# Mutating a minibinder against the molybdopterin synthase sulfur carrier subunit

The starting design was a 63-residue minibinder that laid two helices against its target, the molybdopterin synthase sulfur carrier subunit from Actinomycetota. All structures and effects on binding described here were predicted by computer, not measured in a laboratory.

Target: MSVKVRIFYPELRRLVDSPDEVRVSGATVGECLADLAERYPGAGKLLLDARGHLLPQVYVFVNMESMYKADLARAVTAKDELIIAVLASGG

Starting design: SARERELRRIGRLIDILGLVRRQIRRAEAAIGVSPHAAEDAQIYRDLYSLLSPNVTRRRRALQ

Here is the predicted structure of the unmutated complex.
């Protein structure tokens, strides 16, 4: 089963071939991001630090209804969508 | 309470929309200077359009 990913992170969108048709596999947010990083070289550096934590400026939402920065351990299913954005403040 | 938690979620969404608007303004200001600026501006405008109806809907549900 695959999870749809909606990308609103300009540099990440430029790394993928069909940025509006991205799907990943995983049972949690973190597993989905790891799968994305494996599929697209360079994506991991845009999303995660060396320890596997989400970079501070990177926001991942699970469906528009939850609308908070995702906990990487949060469970996801094929009915969910991930929304990835970069929202650098002050920078 | 459930209502207080929902109000906090709405507040976070409003804060996020503010950050998105700032990114839009930054990208628009870079048009003609940065080669991807117009495209980046559109990406952030699309994100804003995706998120903003959710704020309206959630606020109405609390009425």
């Amino acid at each position: 089963m695959s999870v749809k990913v909606r990308i609103f992170y300009p540099e990440l969108r430029r790394l993928v071939d069909s940025p509006d048709e991205v799907r990943v596999s995983g049972a949690t947010v973190g597993e989905c991001l790891a799968d994305l990083a494996e599929r697209y070289p360079g994506a991991g550096k845009l999303l995660l630090d060396a320890r596997g934590h989400l970079l501070p400026q990177v926001y991942v939402f699970v469906n528009m209804e939850s609308m908070y920065k995702a906990d990487l351990a949060r469970a996801v299913t094929a009915k969910d969508e991930l929304i990835i954005a970069v929202l650098a403040s002050g920078g | 309470s459930a209502r207080e938690r929902e109000l906090r979620r709405i507040g976070r969404l409003i804060d996020i929309l503010g950050l998105v608007r700032r990114q839009i303004r930054r990208a628009e200001a870079a048009i003609g200077v940065s080669p991807h600026a117009a495209e980046d501006a559109q990406i952030y405008r699309d994100l804003y359009s995706l998120l903003s109806p959710n704020v309206t809907r959630r606020r109405r549900a609390l009425q």

Helix 1 rested L13, I16 and L19 on target M67, F61 and L87, respectively. Helix 2 covered target F8 with I43, D46, L47 and L50, while its acidic E39 and D40 paired with target R14. Binder Y44 hydrogen-bonded to the backbone of target V86.

## 1. D40->L

With D40->L introduced, predicted affinity fell sharply. The aspartate had sat against target P10 and formed a salt bridge with R14. Leucine cannot pair with that charge, which may explain why the design could not be placed reliably on the target.

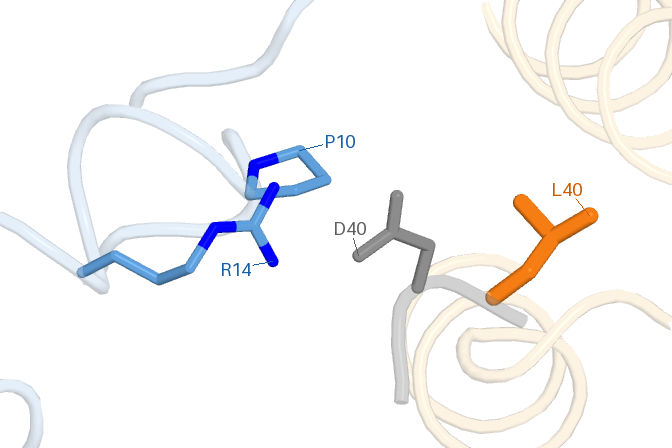
D40->L overlaid on the earlier pose, with the old side chain gray, the new one orange and target P10 and R14 blue. Only one of the repeated predictions is pictured each time, with dashes for its possible hydrogen bonds; the text goes by what most predictions agree on, which may be fewer bonds.

## 2. L19->M/H36->N/L51->F

The combination L19->M/H36->N/L51->F left modelled binding about unchanged. Methionine reached target A88 as well as L87, asparagine stayed against R14, and phenylalanine found F61 and M64. Binder Y44 lost its hydrogen bond, perhaps offsetting the added nonpolar contact.

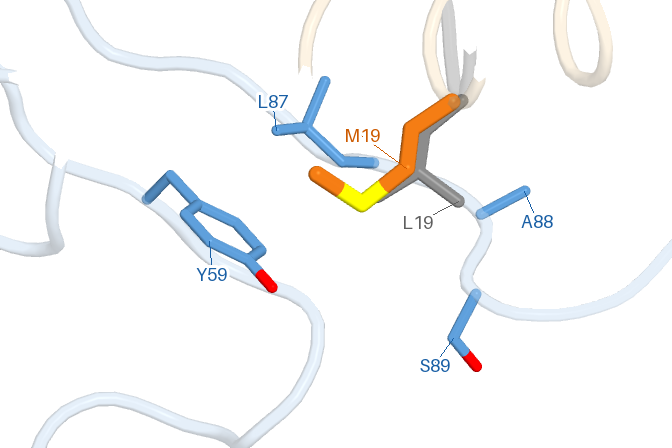
L19->M beside target Y59, L87, A88 and S89.

## 3. Q23->Y/Y44->L/R58->M

The prediction for Q23->Y/Y44->L/R58->M was that binding went far down. The new tyrosine leaned on target A88, but leucine only grazed V86, and methionine gave up arginine's hydrogen bond to the E65 backbone. Losing both backbone bonds was a plausible cause, though no mutation was isolated.

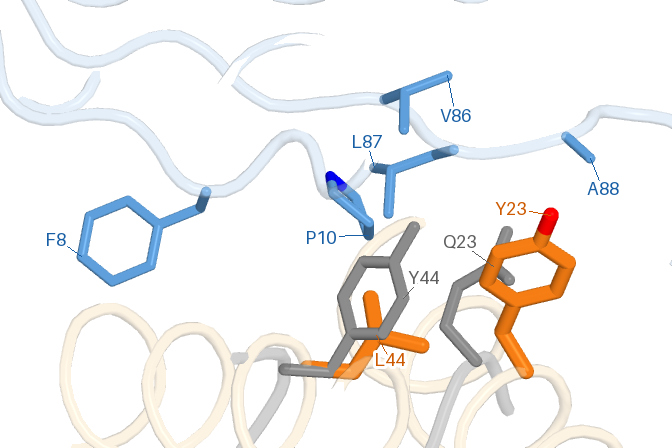
Q23->Y/Y44->L with target P10, V86, L87 and A88.

## 4. I16->F

Given I16->F, the design was expected to roughly equal the incumbent, still the starting sequence. Isoleucine had touched target F61, and the ring added Y59 and L87. Broader hydrophobic coverage brought no evident benefit here.

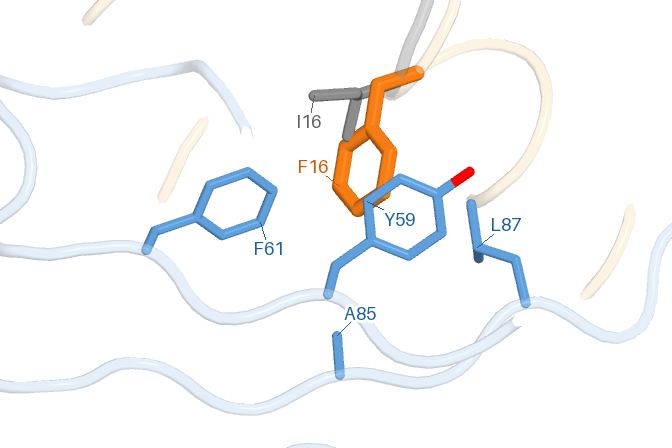
I16->F among target Y59, F61, A85 and L87.

## 5. R9->N/L13->V

With R9->N/L13->V in helix 1, computed affinity held about steady. Unlike the unengaged arginine, asparagine hydrogen-bonded to the target backbone at E65 and M67, while valine kept leucine's contact with M67. Binder R12 also engaged that methionine, but losing the hydrogen bond from binder Y44 may have cancelled these gains.

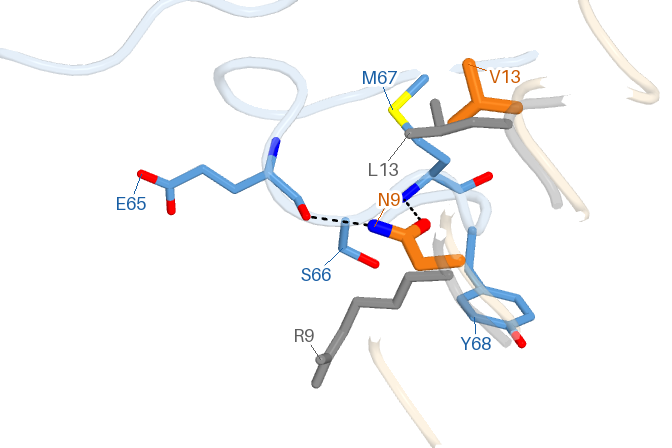
R9->N/L13->V near target E65, S66, M67 and Y68.

## 6. L19->Y/E39->V/R58->F

Together, L19->Y/E39->V/R58->F hurt predicted binding. Tyrosine added a hydrogen bond to the backbone of target A88, but valine abandoned the R14 salt bridge and phenylalanine the E65 backbone bond. Binder Y44 also lost its bond. The polar losses probably outweighed the gain.

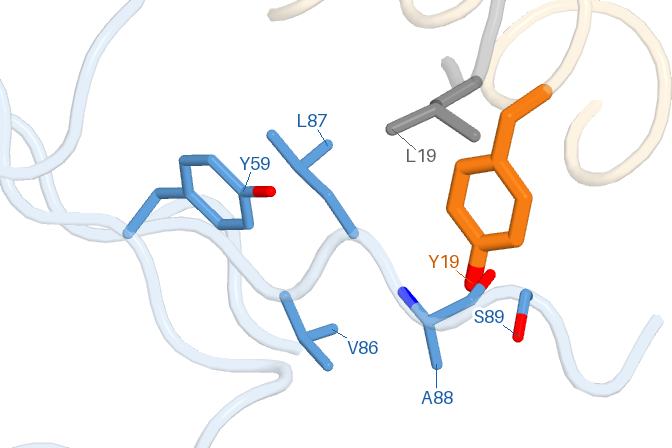
L19->Y alongside target Y59, L87, A88 and S89.

## 7. N54->F

The call for N54->F was essentially flat predicted binding. Asparagine had touched target M64 and M67 and hydrogen-bonded to the M64 backbone. Phenylalanine simply lay against that same M64, suggesting that the bond was replaceable.

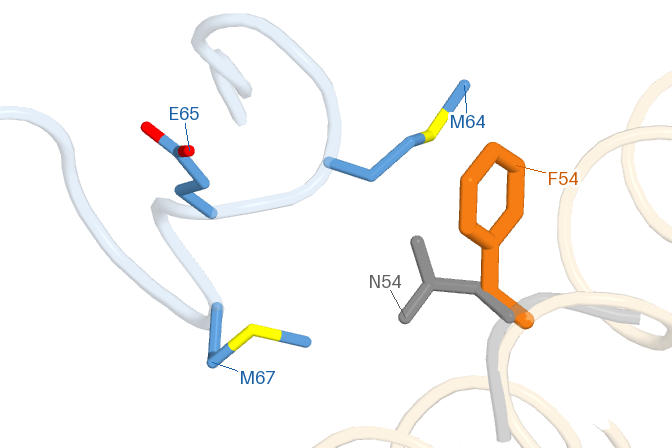
N54->F next to target M64, E65 and M67.

## 8. Q23->N/R59->L

Given Q23->N/R59->L, the design was expected to surpass the incumbent in binding, and it took its place. Glutamine had only skimmed the target, whereas the shorter asparagine settled against target L87 and A88 and hydrogen-bonded to the A88 backbone. Binder I16, L19 and Y44 gained contacts too. Position 59 made no lasting contact either way, so N23 was the likelier contributor, although it was not tested alone.

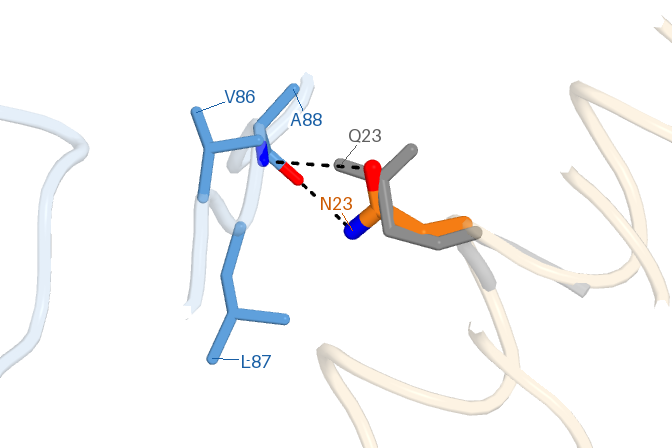
Q23->N with target V86, L87 and A88.

## 9. L19->W/H36->Y

With L19->W/H36->Y introduced, modelled affinity dropped steeply. Tryptophan kept target L87 but exchanged S89 for Y59, and tyrosine remained against R14. Binder I16 and V20 lost contacts and E39 lost its salt bridge, so the larger rings may have displaced their neighbours.

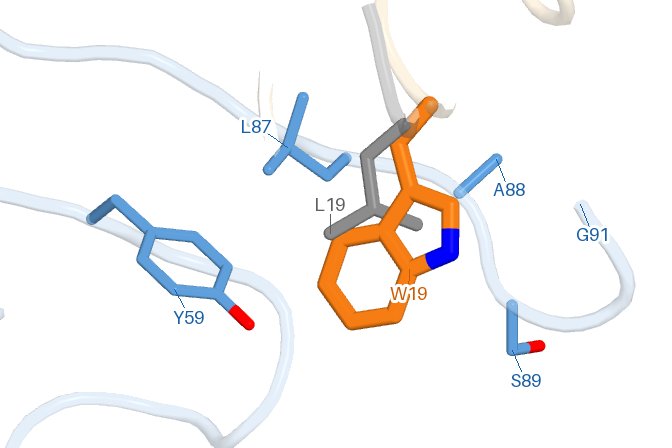
L19->W near target Y59, L87, A88 and S89.

## 10. L47->F

The mutation L47->F helped predicted binding and was carried forward. From the middle of helix 2, leucine had reached only target F8, while phenylalanine also met I83, A85 and L87. The ring apparently filled a hydrophobic patch over the target's strands that leucine had left partly uncovered.

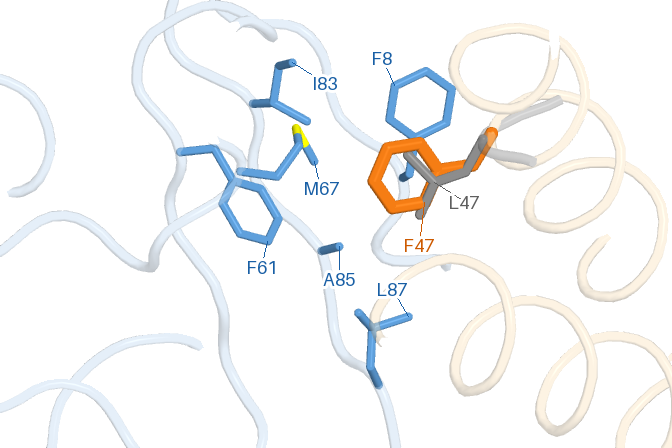
L47->F amid target F8, F61, I83, A85 and L87.

## 11. V20->I/R22->I/P53->D

For V20->I/R22->I/P53->D, computed binding was up, making this the incumbent. Local contacts explained little: position 20 stayed on target L87, position 22 remained marginal, and position 53 still had no steady partner. Elsewhere, binder R9 and R58 gained salt bridges with target E65, while binder R12 lost contacts. Removing a proline may have steadied helix 2, but the mutations were not separated.

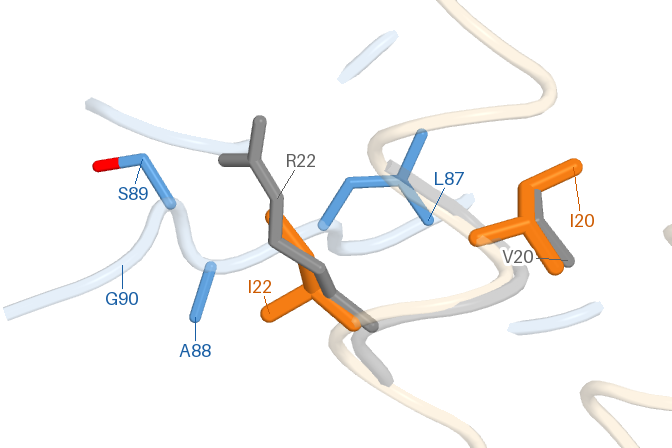
V20->I/R22->I beside target L87, A88, S89 and G90.

## 12. Y44->D

Given Y44->D, the design was expected to bind far more weakly than the incumbent. Tyrosine had spanned target P10 and L87 while bonding to the V86 backbone. With aspartate, no dependable binding arrangement emerged, probably because a short, charged side chain offered neither the reach nor the nonpolar surface.

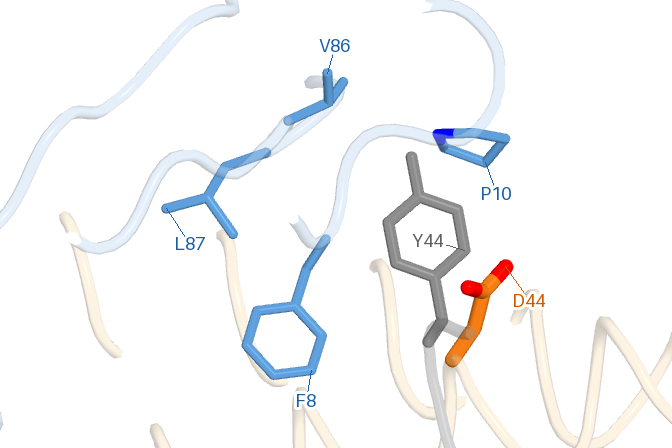
Y44->D with target F8, P10, V86 and L87.

## 13. L13->W/I22->L/R58->Q

With L13->W/I22->L/R58->Q in place, predicted affinity plunged. Position 13, by then on target F61, shifted to M64 and M67, and the new leucine met A88. Target E65 lost its salt bridges to binder positions 9 and 58, and binder Y44 lost its hydrogen bond. Added bulk and lost charge could both have contributed.

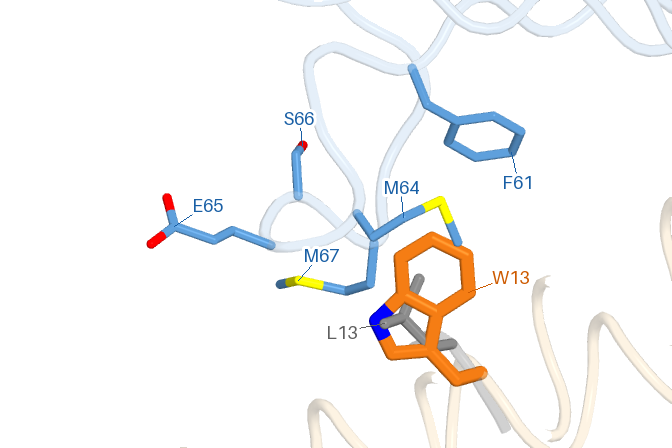
L13->W among target F61, M64, E65 and M67.

## 14. I43->W

On its own, I43->W badly hurt modelled binding. Isoleucine had nestled among target F8, P10 and R13. Tryptophan lost the proline contact, and binder E39 no longer paired with target R14. The large indole probably fitted poorly and disturbed this end of helix 2.

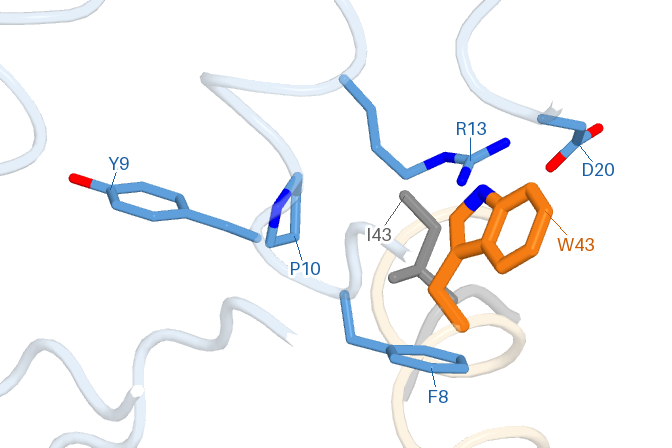
I43->W near target F8, Y9, P10 and R13.

## 15. L13->F/I22->V/L51->P

The prediction for L13->F/I22->V/L51->P put binding down. Position 13 traded target F61 for M67, while valine and proline firmed up faint contacts with target A88 and M64. Binder R9 lost its salt bridge, and binder I20 and N23 left target L87. Proline may also have distorted helix 2.

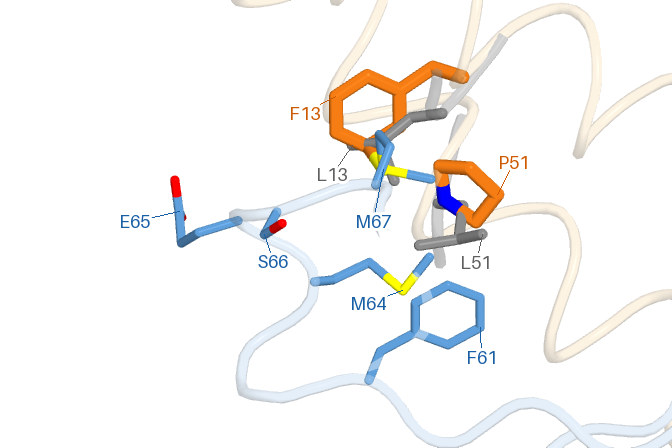
L13->F/L51->P alongside target F61, M64 and M67.

## 16. N23->K/S34->R/F47->L

Given N23->K/S34->R/F47->L, binding was expected to fall short of the incumbent's. Lysine touched target V86 and L87 but lacked the A88 hydrogen bond, and leucine retreated to F8 alone. Binder loop position 34 stayed unengaged, and binder Y44 lost its backbone bond. The decline was consistent with undoing earlier gains at positions 23 and 47.

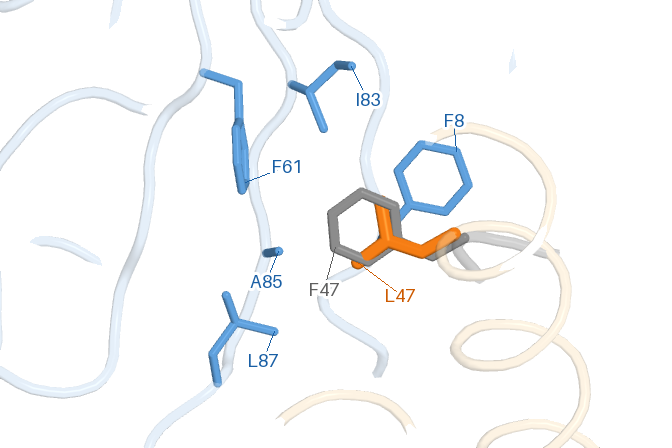
F47->L with target F8, F61, I83, A85 and L87.

## The final design and what the target wants

Design 11 was the best overall. It carried V20->I/R22->I/Q23->N/L47->F/P53->D/R59->L and was predicted to bind far better than the start, with a confidently modelled interface.

Final design: SARERELRRIGRLIDILGLIRINIRRAEAAIGVSPHAAEDAQIYRDFYSLLSDNVTRRLRALQ

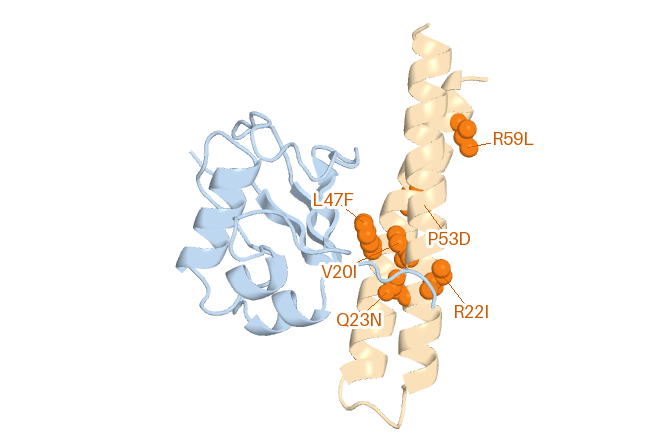
The final complex, with the target pale blue, the binder pale orange and side chains changed from the start as orange spheres.

The predictions favor a hydrophobic centre with phenylalanine at binder position 47, which ultimately covered target F8, F61, I83, A85 and L87. Around it they favor moderately sized aliphatic side chains at binder positions 13, 16, 19, 20, 43 and 50, although position 16 also tolerated a ring.

They also favor polar anchors: binder Y44 and N23 bonding to the target backbone at V86 and A88, acids at binder 39 and 40 facing target R14, and arginines at binder 9 and 58 facing target E65.

Single mutations argue most directly against leucine at binder position 40, aspartate at 44 and tryptophan at 43. Aromatics at 13 or 19, proline at 51 and uncharged residues at 39 or 58 also look unfavorable, though these were seen only alongside other mutations.